# Fitting a nanobody to a response regulator's mixed surface

The target, a response regulator from Cytophagales, poses a problem of mixed chemistry. Exposed hydrophobic side chains lie beside a cluster of acids and a few lysines, so a binder must cover the greasy patches without stranding charged groups. The structures here are models, and every effect on binding comes from calculation rather than experiment.

Target sequence: MKSLYHVLIAEDDPFIRKVLRQTLKDDFDVVTKENGIEAVSWLEEGNPVDIILSDIQMPHLDGKGLIRTLRASPLFHKMPIIILSTYSDSATRIDFLKLGADDYVVKPFNPIEVKAKIMAVLRRAEANNPGSAS

Starting nanobody: QVQLQESGGGLVQAGGSLRLSCAASGRTDGIAIEGWFRQAPGKEREFVAAVFLSDGSTYNADSVKGRFTISRDNAKNTVSLQMNSLKPEDTAVYYCAALVADYARGTDKTYWGQGTQVTVSS

A model of the two together, with the target as the first chain:
């Protein structure tokens, strides 16, 4: 029997934060933050996080900034991250994947799809890095 | 650019029912998610229910699961909240919310209604 995976959500819209939390909380241990700065602070405080869901457009530290910060970190450079974005074009999606995002979901999202993508990313992370917790 | 107008609030006895409605007008073509929040005096605004316009799926807060049902009439741009088995703790101002996506700019914004009072007496 496994403990729940820890999902950190960085999203500045309170409606989206509440909907994501409500839809994911039965399957995951969910923490929400309003921007990338608060998300990074949560990580740096030593809190457990297995995967991040991040909006692109947020105040203070946006999704690109968050990815760059994580990938430059000796502690968090392998942290799985899924981007949630209203941008639907292939070029933007490809840019974020090249920047280091593990997956990309176009808003409006389907919560069942989000759960499936979280699990797929975690499976890939475990397969590619045996012994990594996240 | 989106206006939301709630109706259907009022006073009801515990165990009773009410149906709230929210009509959306203005530039409604980008509405992606609609929902209901509520705020009791001295408390934070809390999530009640949401519906995704893409596939009609719905989600409820645990506190109202099994008692409240959100639904949408796409032809009328109206979202409704059927509230059954009402309890005094359901007393609050209920707000309609709509998330509007602008896919060309990659932005989204939530619009809120003015609120409608629901009072449940014991």
């Amino acid at each position: 029997m496994k403990s729940l995976y820890h999902v950190l959500i960085a999203e500045d819209d309170p409606f989206i934060r509440k909907v994501l939390r409500q839809t994911l909380k039965d399957d995951f241990d969910v923490v929400t933050k309003e921007n990338g700065i608060e998300a990074v602070s949560w990580l740096e405080e030593g809190n457990p996080v297995d995967i991040i869901l991040s909006d692109i457009q947020m105040p203070h530290l946006d999704g690109k900034g968050l990815i760059r910060t994580l990938r430059a970190s000796p502690l968090f450079h392998k942290m799985p991250i899924i981007i949630l974005s209203t941008y639907s074009d292939s070029a933007t999606r490809i840019d974020f994947l090249k920047l280091g995002a593990d997956d990309y979901v176009v808003k409006p999202f389907n919560p069942i799809e989000v759960k499936a993508k979280i699990m797929a990313v975690l499976r890939r992370a475990e397969a590619n890095n045996p012994g990594s917790a996240s | 650019q989106v206006q939301l107008q709630e109706s259907g609030g009022g006073l009801v006895q515990a165990g009773g029912s009410l149906r709230l409605s929210c009509a959306a007008s203005g530039r409604t073509d980008g509405i992606a998610i609609e929902g209901w929040f509520r705020q009791a005096p001295g408390k934070e605004r809390e999530f009640v229910a949401a519906v995704f316009l893409s596939d009609g799926s719905t989600y409820n807060a645990d506190s109202v699961k099994g008692r409240f049902t959100i639904s949408r009439d796409n032809a009328k741009n109206t979202v409704s909240l059927q509230m059954n088995s009402l309890k005094p703790e359901d007393t609050a101002v209920y707000y309609c919310a709509a998330l509007v996506a602008d896919y060309a700019r990659g932005t989204d914004k939530t619009y809120w209604g003015q609120g409608t009072q629901v009072t449940v007496s014991s």

Residues are numbered sequentially along each chain, not by an antibody scheme. Each design alters the template, the best binder so far, which is initially the starting nanobody.

## Around the target's Phe15 and Thr86

The first design combines Glu34Tyr in CDR1 with Ala98Pro in CDR3. Both original residues just graze the target's Phe15. For binding to the target, the pair is predicted to be severely detrimental. No reliable pose emerges. Tyrosine adds bulk and proline constrains the backbone, and either could disturb the loops around Phe15.

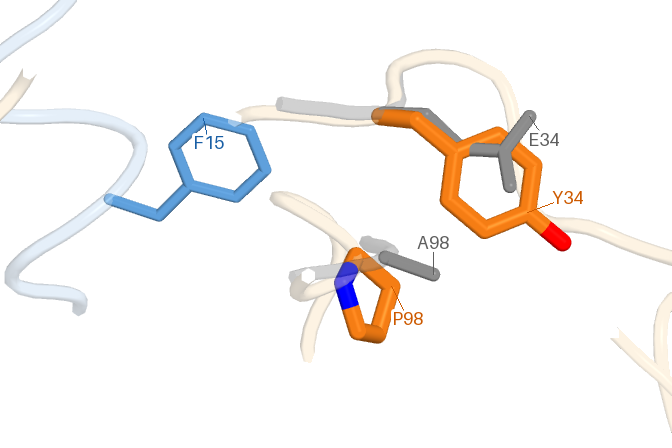
Ala98Pro and Glu34Tyr are laid onto the template's pose near Phe15, with old side chains gray, new ones orange and target residues blue. Here and below, any dashes link polar atoms that lie close in one sampled model; the discussion ignores those that don't recur across predictions.

Next come Tyr103Glu and Ala104Gly in CDR3. Tyr103 rests against the target's Thr86, Lys107 and Pro108, while Ala104 has no lasting contact. The predicted effect on binding is an impairment. Glu103 finds no steady partner, even in Lys107, and Gly104 only brushes the target's Tyr87. Losing the ring's packing is a plausible cause.

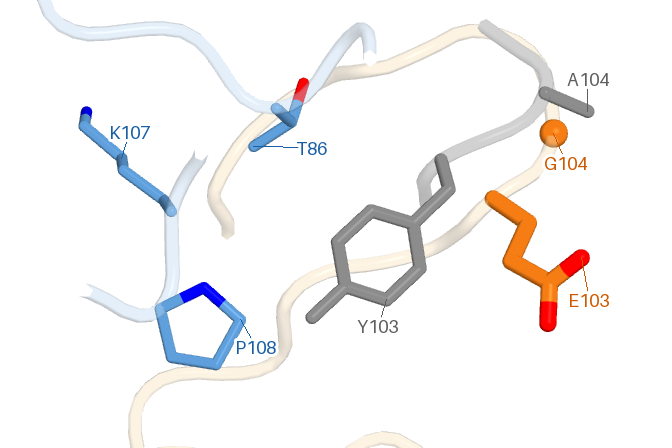
Tyr103Glu and Ala104Gly are shown with the target's Thr86, Lys107 and Pro108.

Glu34Ile is paired with Tyr59Ser, which replaces a CDR2 ring lying on the target's Thr23 and Pro111. If both are applied, binding is expected to go down. Ile34 grazes Phe15 just as glutamate does, while Ser59 scarcely reaches the target's Gln22 and Thr23. Serine is probably too small to cover Pro111.

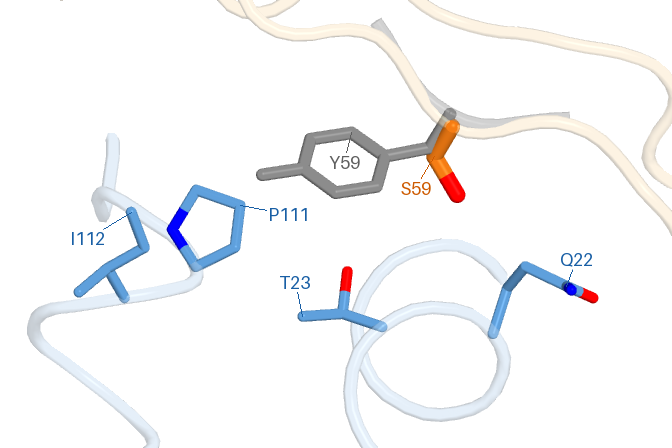
Tyr59Ser is shown with the target's Gln22, Thr23, Pro111 and Ile112.

Glu34Gln accompanies Thr110Tyr in CDR3, where threonine hydrogen-bonds to the target's Asp13 and sits against Phe15. Together these changes sharply weaken predicted binding. The model cannot place the variant with confidence. Threonine offers a hydroxyl and a methyl close to the backbone, a combination tyrosine may be too long to mimic.

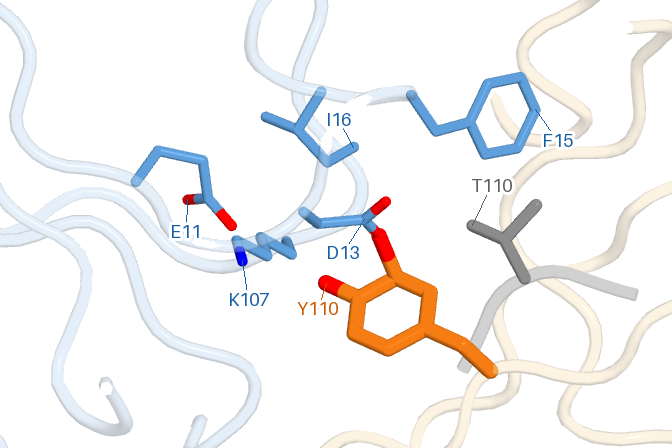
Thr110Tyr is shown with the target's Glu11, Asp13, Phe15, Ile16 and Lys107.

Gly35Asp alters a CDR1 residue at the edge of Phe15, and Arg105Lys a CDR3 residue whose backbone hydrogen-bonds to the target's Tyr87. The computed outcome is a large loss of binding. No trustworthy pose remains. Because lysine keeps the positive charge, suspicion falls on the new acid near a hydrophobic ring, though neither change is tested alone.

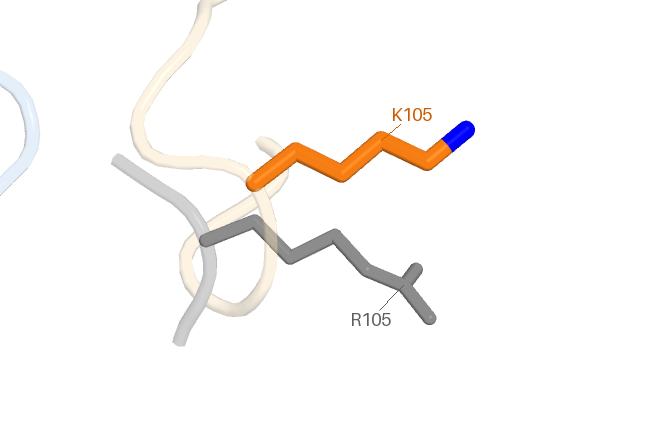
Arg105Lys is shown with no target residue close enough to draw.

Gly106Ser replaces a CDR3 glycine that skims the target's Gln57, Thr86 and Tyr87, while Thr110Trp replaces the threonine bound to Asp13. This variant, set against the template, is modelled as a far weaker binder. Its placement is uncertain. Tryptophan, like tyrosine, may crowd the space beside Asp13 and Phe15.

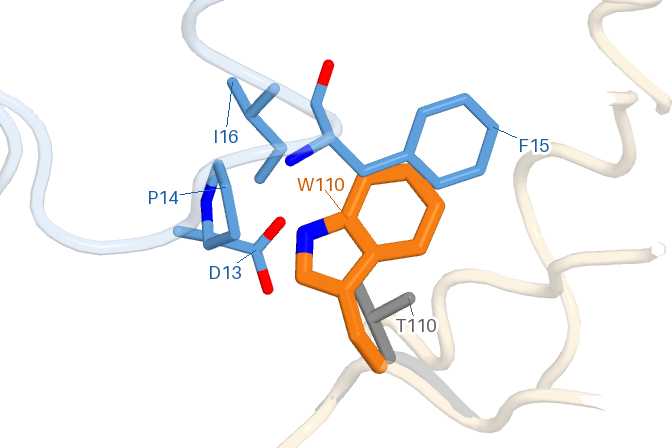
Thr110Trp is laid onto the template's pose beside the target's Asp13, Pro14, Phe15 and Ile16.

## CDR2 and its surroundings

Phe52His alters the CDR2 ring that nestles among the target's Val19, Phe109 and Pro111. For predicted binding, this change is strongly detrimental. It leaves no dependable pose. Histidine is aromatic but smaller and more polar, so this patch seems to need a hydrophobic partner rather than just a ring.

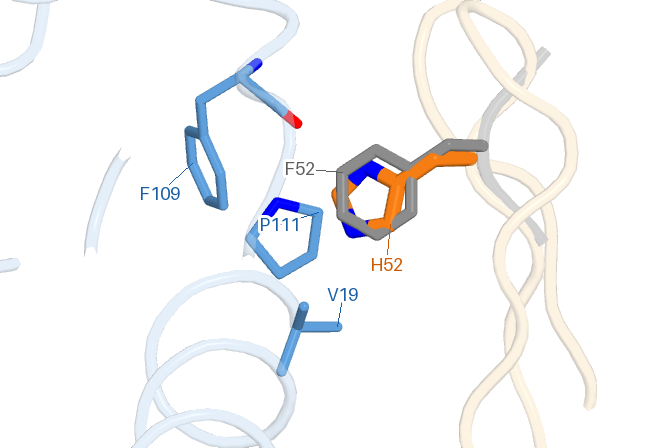
Phe52His is shown with the target's Val19, Phe109 and Pro111.

Phe52Glu changes the same ring, alongside Tyr103His at the contact with Thr86, Lys107 and Pro108. The forecast for binding is a major impairment. The complex is not confidently modelled. A carboxylate should suit the greasy patch poorly, consistent with the histidine result at 52, but the share owed to His103 is unknown.

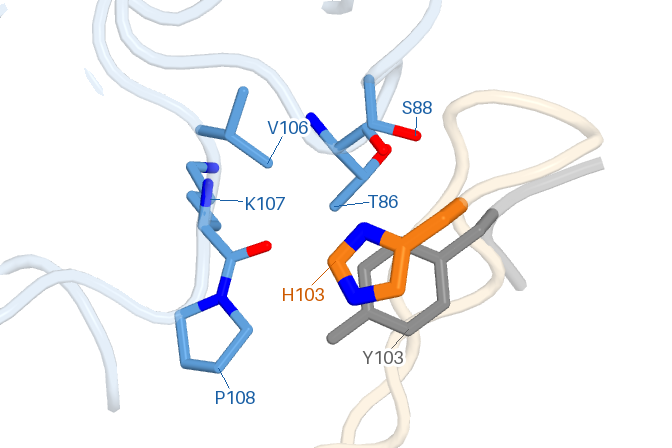
Tyr103His is shown with the target's Thr86, Ser88, Val106, Lys107 and Pro108.

Gly35Ile adds bulk near Phe15, and Asp55Gln replaces a CDR2 residue hydrogen-bonded to the target's Asn110. With both applied, binding is predicted to fall. Gln55 keeps that bond and Ile35 reaches Val19. Other contacts rearrange: the binder's Trp112 meets Phe15 and Phe52 meets Thr23, but Ile33 leaves Phe15, Phe37 leaves Lys18, and Asn60 loses its backbone bond to Gln22. A side chain at 35 may push the binder out of register.

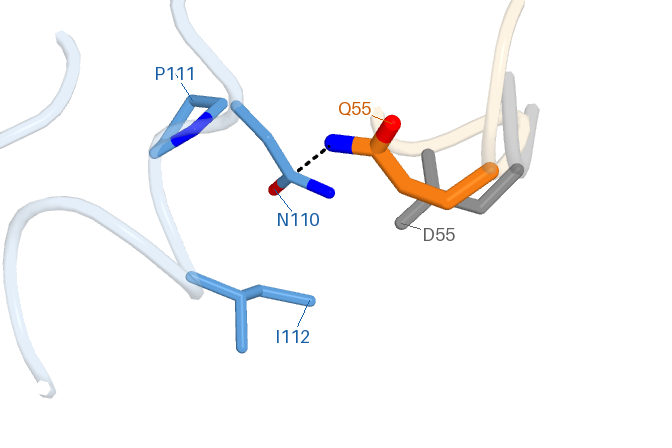
Asp55Gln is shown by the target's Asn110, Pro111 and Ile112, with the old binder laid onto the new pose.

## CDR3 and the edges of the site

Thr110Tyr now appears alone, at the position touching Asp13 and Phe15. This CDR3 change greatly weakens computed binding. No credible pose is found. It is therefore sufficient to explain the earlier loss with Glu34Gln, and it suggests that this spot needs a compact side chain.

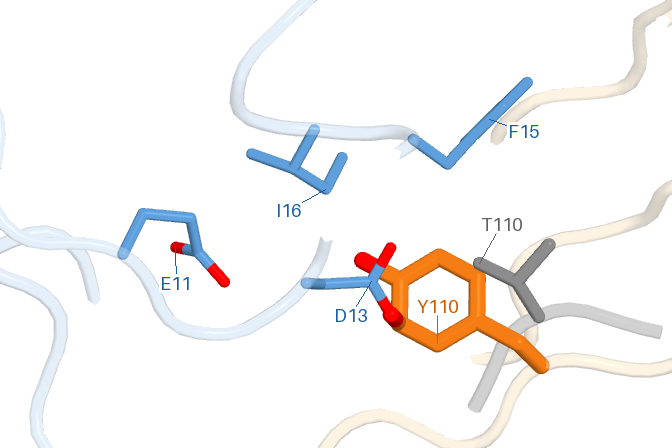
Thr110Tyr is shown with the target's Glu11, Asp13, Phe15 and Ile16.

Asp102Ser and Arg105Trp alter CDR3 residues that respectively graze Thr86 and bond through the backbone to Tyr87. The expected outcome is a steep loss of binding. The pose is too uncertain to interpret. Neither original side chain has a firm target contact, so the cause may lie in the loop's shape.

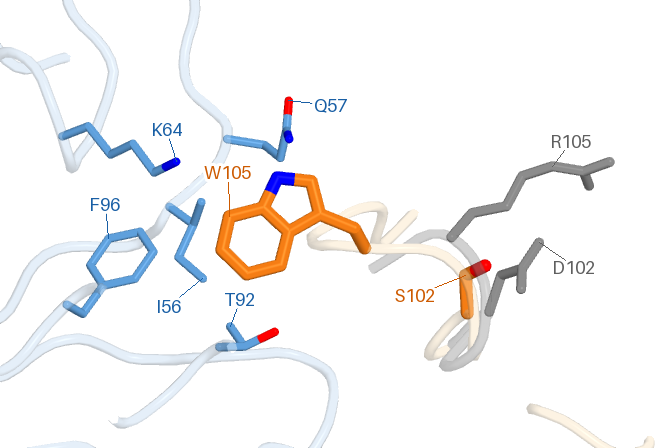
Arg105Trp and Asp102Ser are shown with the target's Ile56, Gln57, Lys64, Thr92 and Phe96.

Ala32Val enlarges a CDR1 residue resting on the target's Pro108, and Tyr59Asp removes the ring covering Thr23 and Pro111. The variant is a weaker predicted binder than the template. Asp59 forms a salt bridge with the target's Lys18, but Val32 has no steady contact and Phe52 slips off Phe109. The new ion pair apparently cannot repay the lost packing.

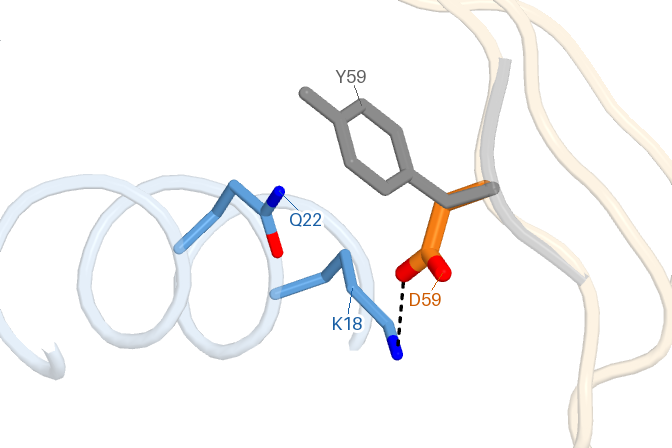
Tyr59Asp is shown by the target's Lys18 and Gln22, with the old binder laid onto the new pose.

Tyr103Gln removes the ring beside Lys107 and Pro108, while Gly106Val enlarges the glycine skimming Tyr87. For binding, the combination is modelled as detrimental. Val106 settles against Tyr87, and the binder's Ile33 and Phe52 gain packing, yet Gln103 makes only glancing contacts and Asn60 loses its bond to Gln22. Glutamine probably lacks the broad face that tyrosine provides.

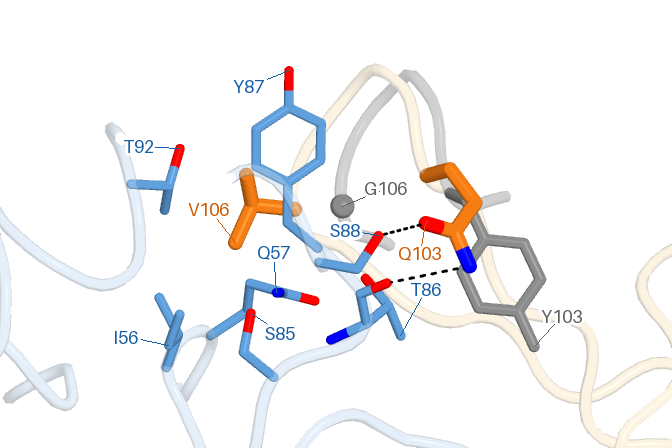
Tyr103Gln and Gly106Val are shown with target residues including Gln57, Thr86, Tyr87 and Ser88.

## The CDR1 and CDR3 contacts

Ile33Met changes a CDR1 residue that leans on the target's Phe15. The predicted effect on binding is an improvement. Met33 keeps Phe15 and also reaches Val19, probably because its longer, unbranched chain can bend across both. This design becomes the template.

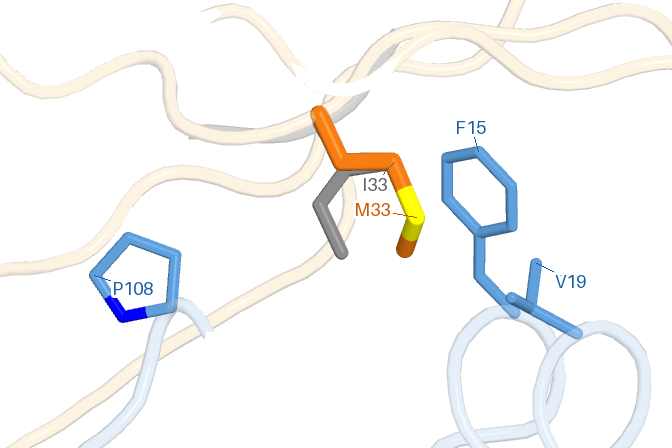
Ile33Met is shown with the target's Phe15, Val19 and Pro108.

Ala101Val and Arg105Leu alter CDR3, where alanine hardly touches Thr86 and arginine's backbone bonds to Tyr87. If both are applied, binding is expected to go up. Val101 packs against Thr86, while Leu105 only brushes Tyr87. Tyr103 trades its Thr86 contact for a hydrogen bond to the Lys107 backbone, and Gly106 takes over from the binder's Asp108 in hydrogen-bonding to Thr86. Better filling around Thr86 may be responsible, though the changes cannot be separated. Both join Met33 in the template.

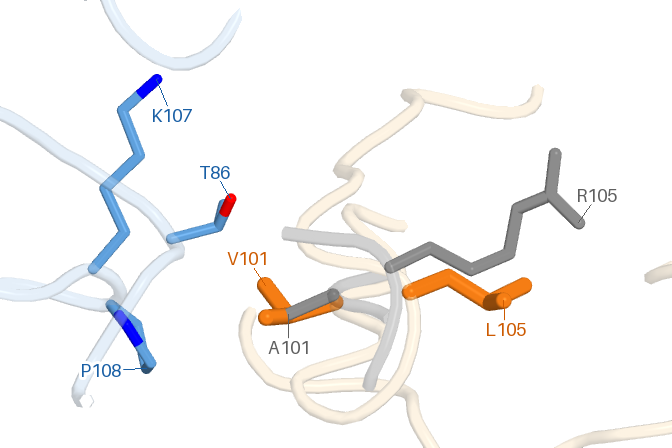
Arg105Leu and Ala101Val are shown with the target's Thr86, Lys107 and Pro108.

Tyr103Phe removes the hydroxyl from the residue now bonded to the Lys107 backbone. Asp108Ser removes a CDR3 acid that pairs with Lys107 and touches Thr86, but sits near the target's Asp13 and Asp55. These changes weaken modelled binding. Phe103 retains only Pro108, and Ser108 makes faint contacts. Relief from repulsion seems not to offset losing both polar links to Lys107.

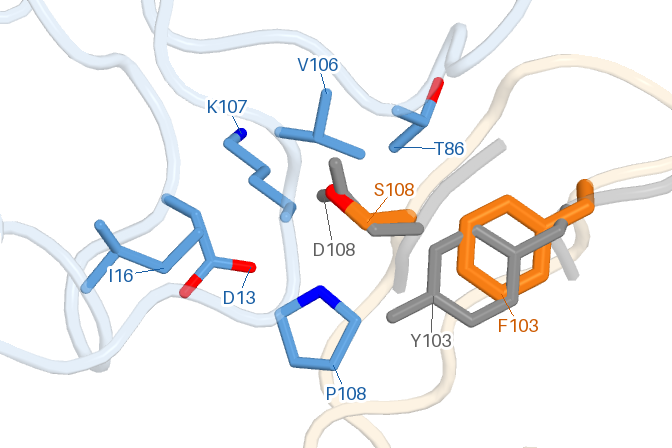
Tyr103Phe and Asp108Ser are shown with target residues including Asp13, Thr86, Lys107 and Pro108.

Glu34Thr, at the fringe of Phe15, comes with Tyr103Val, at the contact with Lys107 and Pro108. The predicted outcome is a loss of binding. Thr34 still grazes Phe15, Val103 merely skims Thr86, and the binder's Asp62 loses a hydrogen bond to Gln22. Valine likely lacks tyrosine's reach, and it has no hydroxyl to offer.

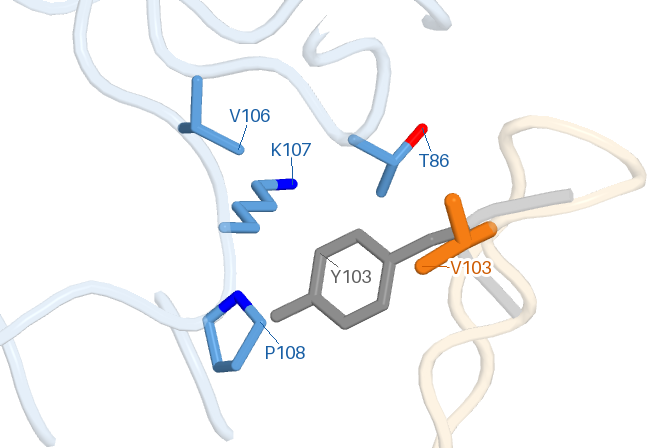
Tyr103Val is shown with the target's Thr86, Val106, Lys107 and Pro108.

Glu34Asp shortens the acid near Phe15, and Val101Leu lengthens the side chain on Thr86. Set against the template, this variant is a stronger computed binder. Leu101 spans Thr86, Lys107 and Pro108, while Tyr103 shifts from Pro108 to Thr86 and Asp108 regains its Thr86 hydrogen bond from Gly106. Asp34 still only grazes Phe15, so leucine's reach is the likelier, though unproven, explanation. Both changes are kept.

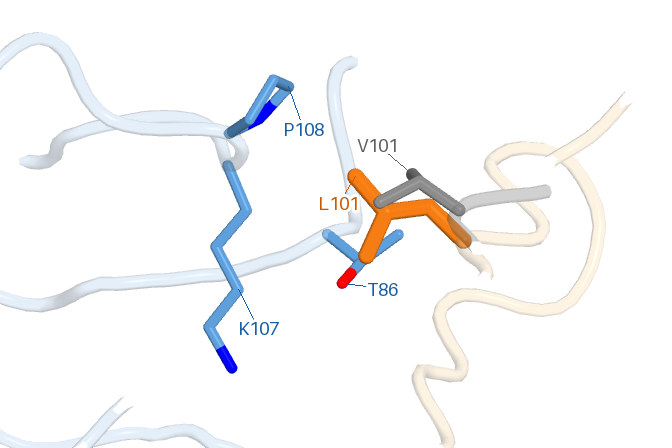
Val101Leu is shown with the target's Thr86, Lys107 and Pro108.

## The whole interface

That design is the best overall. It differs from the start by Ile33Met, Glu34Asp, Ala101Leu and Arg105Leu, has a confidently modelled interface, and is predicted to bind far better.

Final nanobody: QVQLQESGGGLVQAGGSLRLSCAASGRTDGIAMDGWFRQAPGKEREFVAAVFLSDGSTYNADSVKGRFTISRDNAKNTVSLQMNSLKPEDTAVYYCAALVLDYALGTDKTYWGQGTQVTVSS

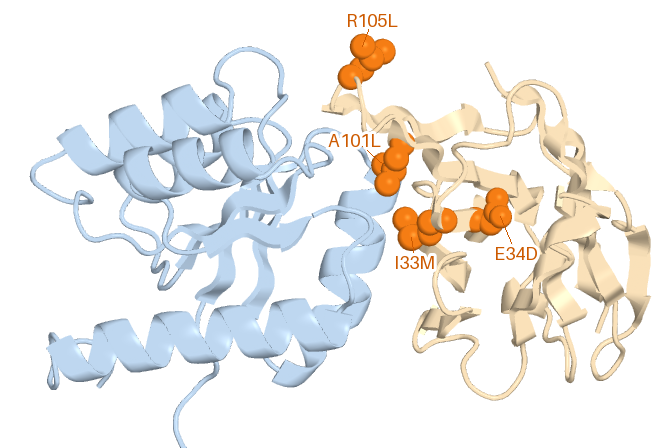
The final complex shows the target in pale blue, the binder in pale orange and the changed side chains as orange spheres.

The predictions favor hydrophobic cover for the target's Phe15 and Val19, with flexible Met33 spanning both and the binder's Phe37, Phe47 and Leu99 packing around them. They favor Phe52 and Tyr59 over Pro111, and a leucine at 101 across Thr86, Lys107 and Pro108. The binder's polar anchors are Thr110 for Asp13, and Tyr103 and Asp108 for Lys107, despite the acids near Asp108. Its framework Asn60 and Asp62 hold the edge at Gln22 and Lys25. Asp34 and Leu105 are compatible with the best prediction, but neither is shown to help alone.

The clearest things to avoid are a polar residue at 52 and a large ring at 110. Designs that replace Tyr59, Tyr103, Gly35 or Gly106, or remove the acid at 34, also have poorer predicted binding, though always alongside a second change. Overall, the models favor modest extensions of existing hydrophobic contacts that leave the aromatic and polar anchors in place.